Recognition of a HicB family antitoxin by a helical minibinder

An aspartate set between two glycines on a strand marks this site on the HicB family antitoxin of a Pyramidobacter toxin-antitoxin system. The binder is a helical protein of 77 residues.

Target sequence: MVKDIEYYMSLPYKIETEKLRPADGGGFRMFMPELGSFVVQGDGETLDDAWAMLKEVQKEIIGLWLARGQEVPEPDSIKRYSGKIALRISPDLHKKLVSQAKQNNTSLNHYISQALEAYTSVEWLVKCFNEQAPYSCSMQKYTTPNKKSPVMRQEISVEEKGPIQWQNVA

Starting binder: MIKDILQRLLKLYLKMAERYISKEDVEKVKKAMEKLKKNPEKGAEELKKDLEESLKDPRIAKRFFIAIAFTVIIVNN

Modelled complex:
């Protein structure tokens, strides 16, 4: 159970790509925001060059953290959540939630869980509507066909498939 | 171990910087980085100056200043 350099290098960190203006030297910049946008980065004239530099910098930065005994951030996509949270609310809100849970014949935790699910579901729809069919709404269609999407073999997003295709598939 | 990693990281950042600055200016940056290891405040001031002189766009100078300074000063401490 050793988290070494090979472990972290295999993790699915987000990679952001920026096409540089000719005034900025042209080419491409890639970076990993979860490890630090100004820390773990690479650039080059081609995407392949930027990717190679990115991976070299990633390896050295993670290696530095490990050598110093520092905790290495893991990508958000692999984080596991227990479902337990520590929440501090006003006494007035606490009283209201207890009263409402009693009125609904449910526990306080269950009532709060239902309220949070309802709010997060509505907020998602409102955001989707206000953003005029944003990319995320289009991606729901992509995942709705019950695991028959073209990316079924991959748990990872389309952009990760793209970079891998460039380097690994000839 | 840490010393070797730091040297490799700085080489990677300098290689990236070579797309934007002359080889002569890269040597100035290398000298500033060595001073940064010995005297962080004075070395950081020199590095910032050298990058700003070599790179007309302050956003690009900021990128390399932060990357290099982070590696030498912040992470190493």
């Amino acid at each position: 159970m050793v988290k070494d350099i090979e472990y972290y290098m295999s993790l699915p960190y987000k990679i952001e790509t920026e096409k540089l203006r000719p005034a900025d030297g042209g080419g491409f910049r890639m970076f990993m925001p979860e490890l630090g946008s100004f820390v773990v980065q690479g650039d080059g004239e081609t995407l392949d060059d930027a990717w190679a530099m990115l991976k070299e910098v990633q390896k050295e930065i993670i290696g530095l953290w490990l050598a110093r005994g520092q905790e290495v951030p893991e990508p958000d996509s692999i984080k596991r959540y227990s479902g337990k949270i520590a929440l501090r609310i006003s006494p007035d809100l606490h009283k209201k939630l207890v009263s409402q849970a009693k009125q609904n014949n449910t526990s306080l935790n269950h009532y709060i869980s239902q309220a949070l699910e309802a709010y997060t579901s509505v907020e998602w729809l409102v955001k989707c509507f206000n953003e005029q069919a944003p990319y995320s709404c289009s991606m729901q269609k992509y995942t709705t066909p019950n695991k028959k999407s073209p990316v079924m073999r991959q748990e990872i997003s389309v952009e990760e498939k793209g970079p891998i295709q460039w380097q690994n598939v000839a | 171990m840490i010393k070797d990693i730091l040297q490799r990281l700085l080489k990677l950042y300098l290689k990236m910087a070579e797309r934007y600055i002359s080889k002569e200016d890269v040597e100035k940056v290398k000298k500033a980085m060595e001073k940064l290891k010995k005297n962080p405040e004075k070395g950081a001031e020199e590095l910032k100056k050298d990058l700003e002189e070599s790179l007309k766009d302050p956003r690009i100078a900021k990128r390399f200043f932060i990357a290099i300074a982070f590696t030498v000063i912040i992470v190493n401490n």

All structures and effects of edits are inferred by computation, and none is measured. At the start, that aspartate, target D43, meets binder M16, R19 and Y20 from helix 1 and R63 from helix 4. Binder I5, L9 and L12 lie along a target helix. Each mutant is made from, and compared with, the working design, meaning the best so far. Residues belong to the binder unless assigned to the target.

1. According to the prediction, K15→Y with N76→Q makes the binder far worse at holding the target. K15 in helix 1 rests on target M53, while N76 in helix 4 only grazes target R68. The mutant cannot be placed reliably, so crowding by the new ring is only a conjecture. Neither edit is kept.

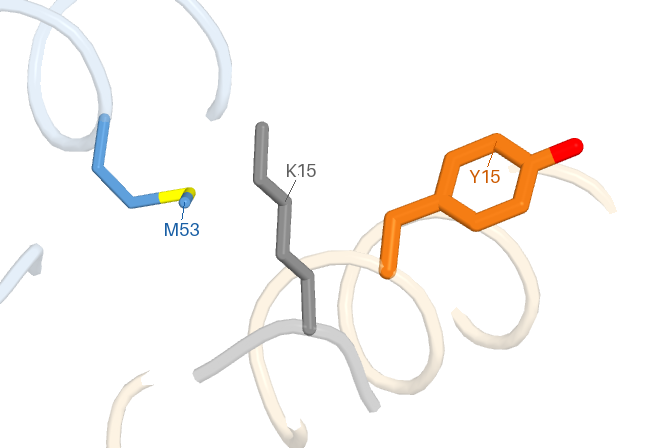
K15→Y beside target M53, with the old side chain in gray, the new in orange and the target in blue. Each close-up shows one of several predicted models, with close polar atoms joined by dashes; the discussion ignores those that don't recur across predictions.

2. With R59→K and F70→Y introduced in helix 4, the predicted affinity holds about steady. Lysine, like arginine, pairs with target D24 and lies near the like charge of target R21. Tyrosine keeps the packing on target V39, reaches target V122 and hydrogen-bonds to target W65. These additions bring no evident net gain, and the working design stands.

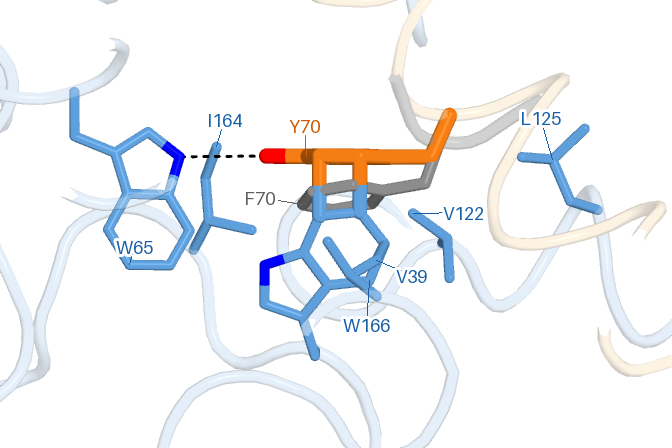
F70→Y with target V39, W65 and V122.

3. Carrying R19→Q and Y20→H in helix 1, the binder is impaired in modelled binding. R19 forms a salt bridge with target D43 and hydrogen-bonds to the backbone of target G25 and G26; Y20 also bonds to that aspartate. The mutant's placement is uncertain, but shorter side chains and a lost charge plausibly loosen this network. Both edits are dropped.

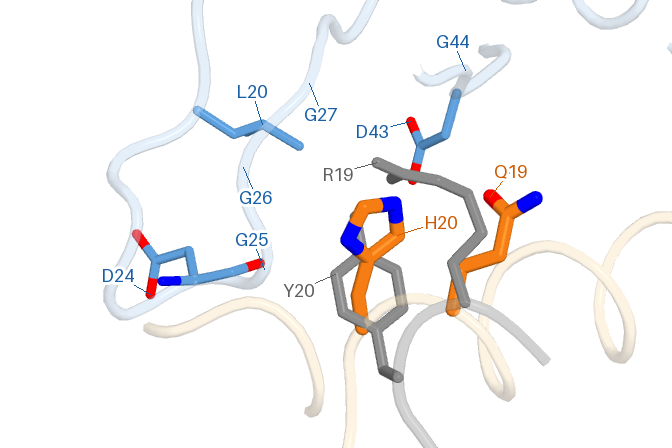
R19→Q and Y20→H with target D24, G25, G26 and D43.

4. Consider D57→N with I74→L: the computed affinity is raised. In a binder loop, N57 gives up a salt bridge to target R21, but sheds a like charge near target D24 and hydrogen-bonds to it and to the backbone of target A23. In helix 4, where isoleucine has no lasting contact, L74 lies against target L64 and R68 and forms a backbone hydrogen bond with the latter. Either edit could be responsible, and both enter the working design.

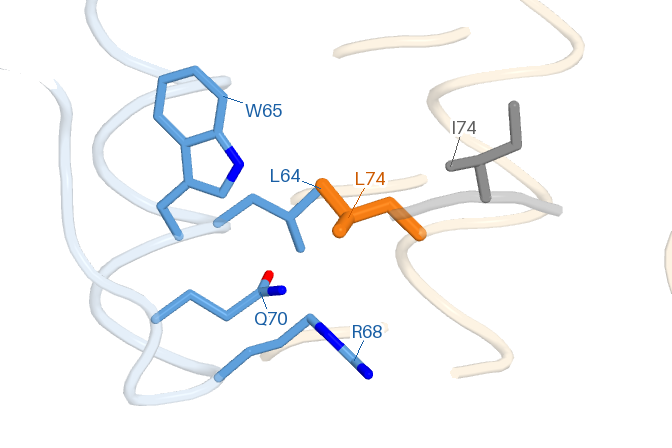
I74→L with target L64, W65 and R68.

5. Relative to the working design, I5→V with L9→M greatly weakens the predicted association. These helix 1 positions together cover target E60, I61 and L64. No dependable arrangement emerges for the mutant, though a shorter valine and a more flexible methionine may fit the target helix poorly. The edits are discarded.

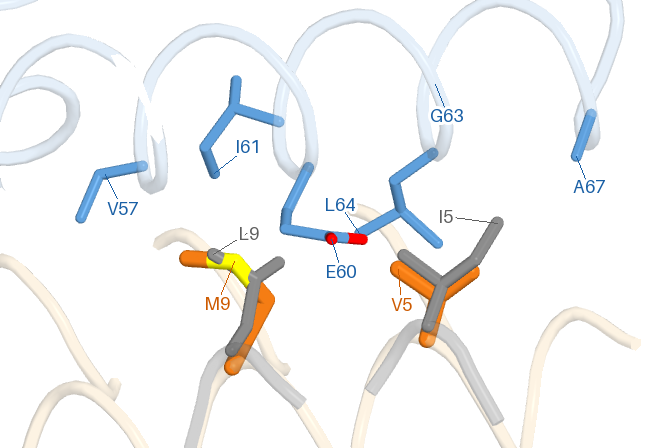
I5→V and L9→M with target E60, I61 and L64.

6. For R8→Q with K62→E, the expected consequence is that binding worsens. Q8 in helix 1 still leans on target E60 but loses the salt bridge. Position 62 in helix 4 trades a glancing contact with target F38 for one with target Y142, and the binder shifts. Both edits make it more negative, which may suit this acidic site badly, and neither is retained.

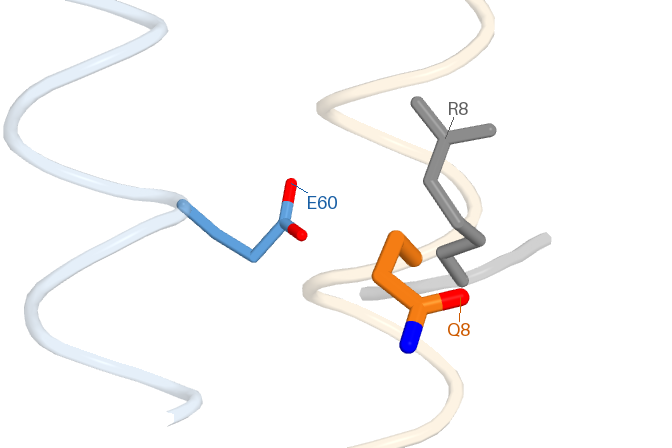
R8→Q with target E60.

7. According to the prediction, F70→Y with I73→S makes the binder better at holding the target. In helix 4, Y70 stays on target V39 and again hydrogen-bonds to target W65, while position 73 has no persistent contact either way. N57 loses its bond to target A23, and V75 its packing on target L64. The tyrosine hydroxyl may help, but mutant 2 has it without benefit, so the accompanying changes probably matter. Both edits are carried forward.

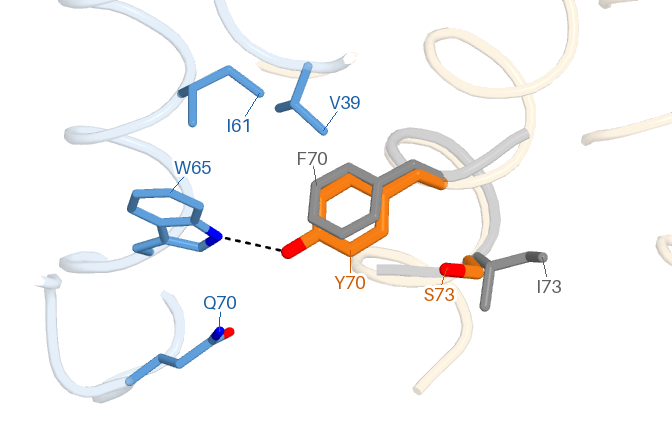
F70→Y and I73→S with target V39, I61 and W65.

8. With L12→V and V75→A introduced, the modelled affinity falls steeply. L12 in helix 1 spans target M53, E56 and V57, whereas V75 in helix 4 now only brushes the target. Loss of leucine's reach is the likelier cause, although no trustworthy structure of the mutant confirms it. The working design is unchanged.

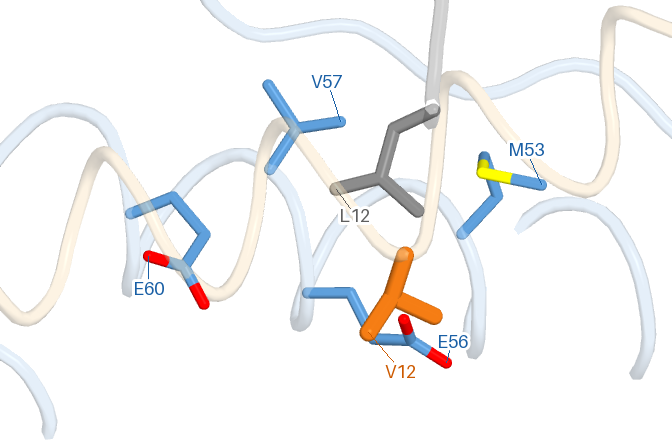
L12→V with target M53, E56 and V57.

9. Carrying K30→R and R63→M, the binder is severely impaired in predicted binding. Position 30 in helix 2 has no stable contact before or after. M63 still touches target F38, but loses arginine's salt bridge to target D43 and hydrogen bond to target Q41; the binder moves, and I60 leaves target D24. Those polar bonds seem to outweigh any repulsion from target R29. Both edits are set aside.

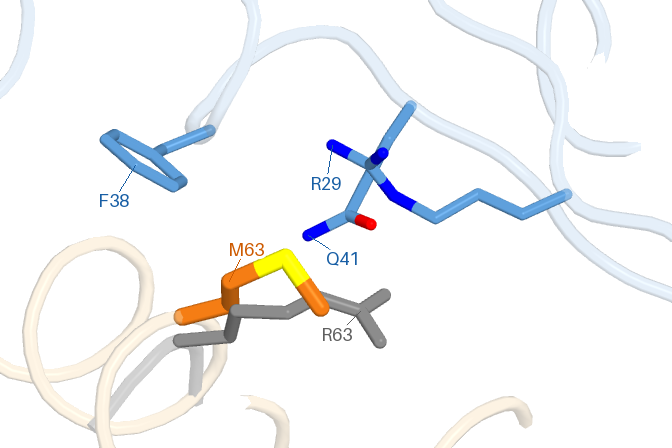
R63→M with target R29, F38 and Q41.

10. Consider I2→M with K37→V: the expected affinity is raised. At the start of helix 1, methionine keeps the contacts with target L64 and A67 and extends to target R68. Position 37 in helix 2 stays out of steady contact. Elsewhere, L9 gains target V57 and V75 regains target L64, suggesting a snugger fit along the target helix. Both edits are kept.

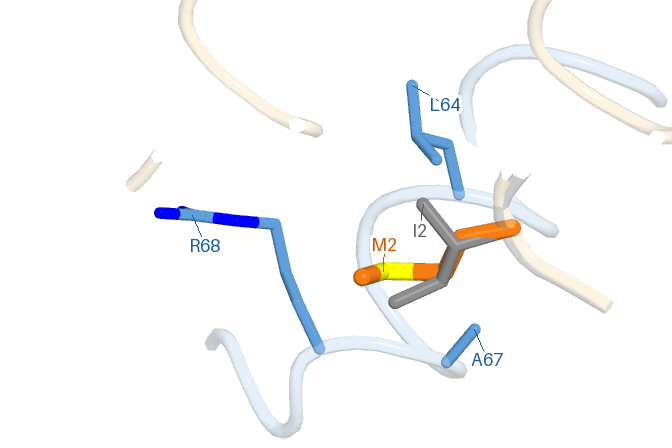
I2→M with target L64, A67 and R68.

11. Together, L12→S, M16→Y, Y20→M and I66→A sharply weaken the computed association. They shrink the side chains facing target V57 and F38, put a bulky ring where M16 lies over target G42, and remove the hydroxyl that bonds to target D43. Without a credible model of the complex, the causes cannot be separated. None is adopted.

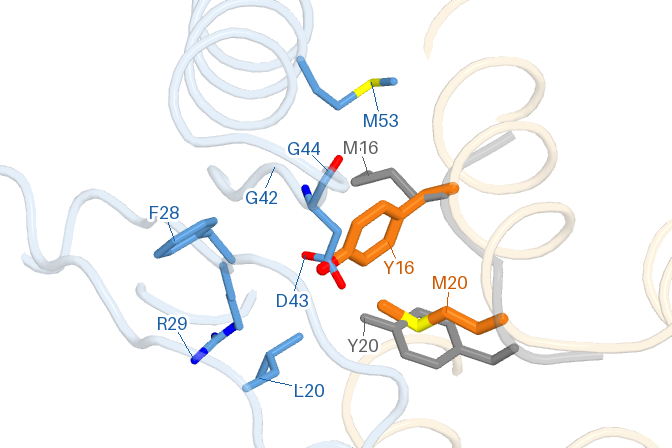
M16→Y and Y20→M with target G42, D43, G44 and M53.

12. For E41→K, R59→K, F65→S and A67→S, the predicted consequence is that binding improves. In helix 4, A67 hardly reaches the target, but serine hydrogen-bonds to target Q41 and the backbone of target F38. R63 now packs against that glutamine instead of bonding to it. K59 remains near target R21, and positions 41, in a loop, and 65, in helix 4, make no regular contact. S67 is the most visible explanation, though it is not tested alone. All four edits join the working design.

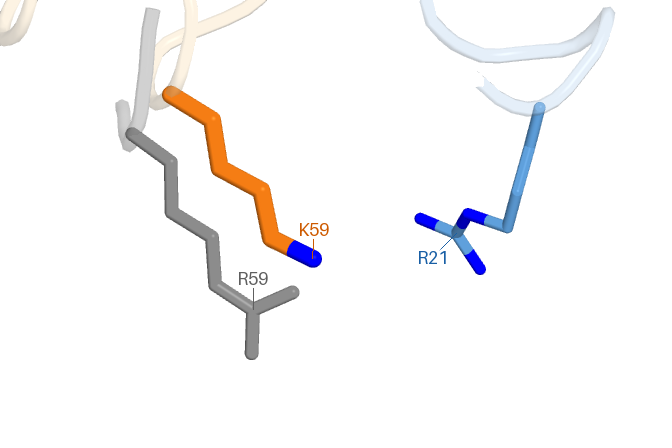
R59→K with target R21.

13. According to the prediction, Y20→H with I66→T makes the binder worse at holding the target. Histidine keeps the hydrogen bond to target D43 but no longer covers target G25. Threonine still meets target F38, with a less hydrophobic side chain, and V75 slips off target L64. Reduced packing may explain the decline, and neither edit is kept.

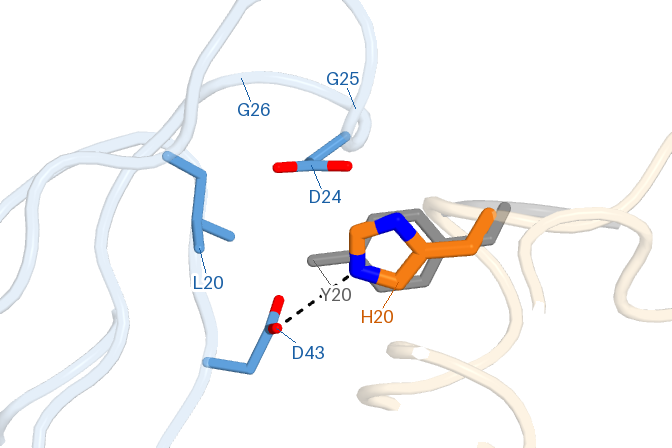
Y20→H with target G25 and D43.

14. With M16→S and Y70→I introduced, the computed affinity falls a long way. S16 hydrogen-bonds to target D43 but leaves target G42, while Y20 loses its own bond to the aspartate and L12 and K15 lose target M53. I70 touches target F38 and V39 but abandons target W65. The new polar contact apparently cannot repay these losses, and the mutant is dropped.

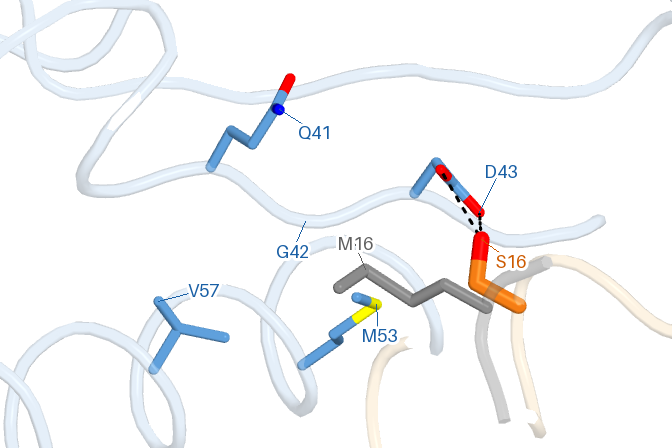
M16→S with target G42, D43 and M53.

15. Carrying M2→Q, L9→I, Y20→D and S67→D, the binder is greatly impaired in modelled binding. M2 and L9 normally lie on the target helix, Y20 bonds to target D43, and S67 to target Q41. A carboxylate at position 20 would probably repel the target's aspartate, but the mutant's position is unresolved and no single edit can be blamed. All are discarded.

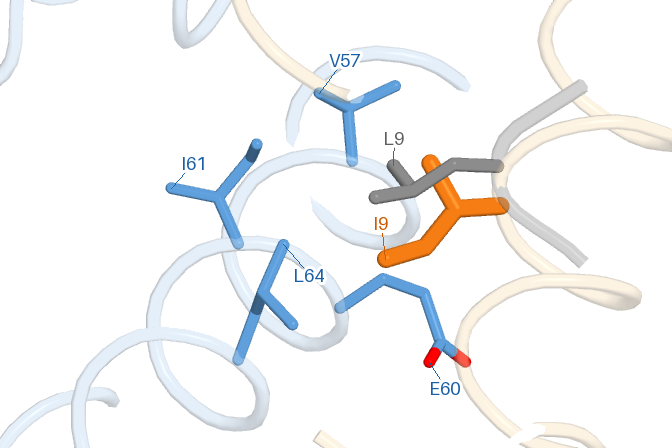
L9→I with target V57, E60 and I61.

16. Consider I66→L with Y70→V: the predicted affinity is much lowered. L66 preserves the contact with target F38, whereas V70 keeps target V39 but loses both packing and hydrogen bonding with target W65. Hydrogen bonds appear elsewhere, yet I5 and L9 lose some packing. As in mutant 14, removing the ring is a plausible cause. The working design stands.

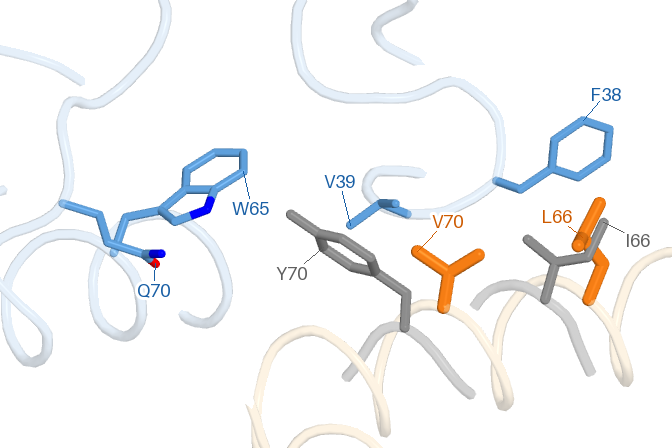
I66→L and Y70→V with target F38, V39 and W65.

The best design overall is mutant 12, predicted to bind far better than the starting binder. It carries I2→M, K37→V, E41→K, D57→N, R59→K, F65→S, A67→S, F70→Y, I73→S and I74→L.

Final binder: MMKDILQRLLKLYLKMAERYISKEDVEKVKKAMEKLVKNPKKGAEELKKDLEESLKNPKIAKRFSISIAYTVSLVNN

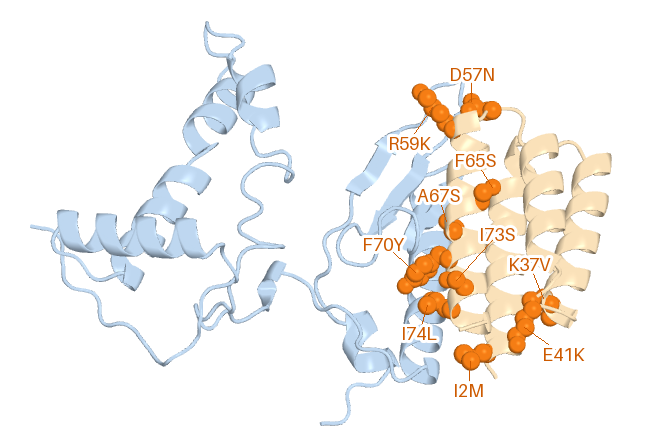
The final complex, with the target pale blue, the binder pale orange and side chains that differ from the start as orange spheres.

The predictions favor a hydrophobic stripe of M2, I5, L9 and L12 along the target helix, joined by L74 and edged by R8 pairing with target E60. Around target D43, they favor methionine at 16 for packing, tyrosine at 20 for packing and hydrogen bonding, and arginines at 19 and 63, which finally pair with target E45 and D43 respectively. Helix 4 does best with a hydrophobic residue at 66 against target F38, a small hydroxyl at 67 beside target Q41, and tyrosine at 70 spanning target V39 and W65. They disfavor shrinking the packed side chains, removing the salt-bridging arginines and adding negative charge near this acidic site. Because every mutant combines edits, each preference at a single position remains an inference.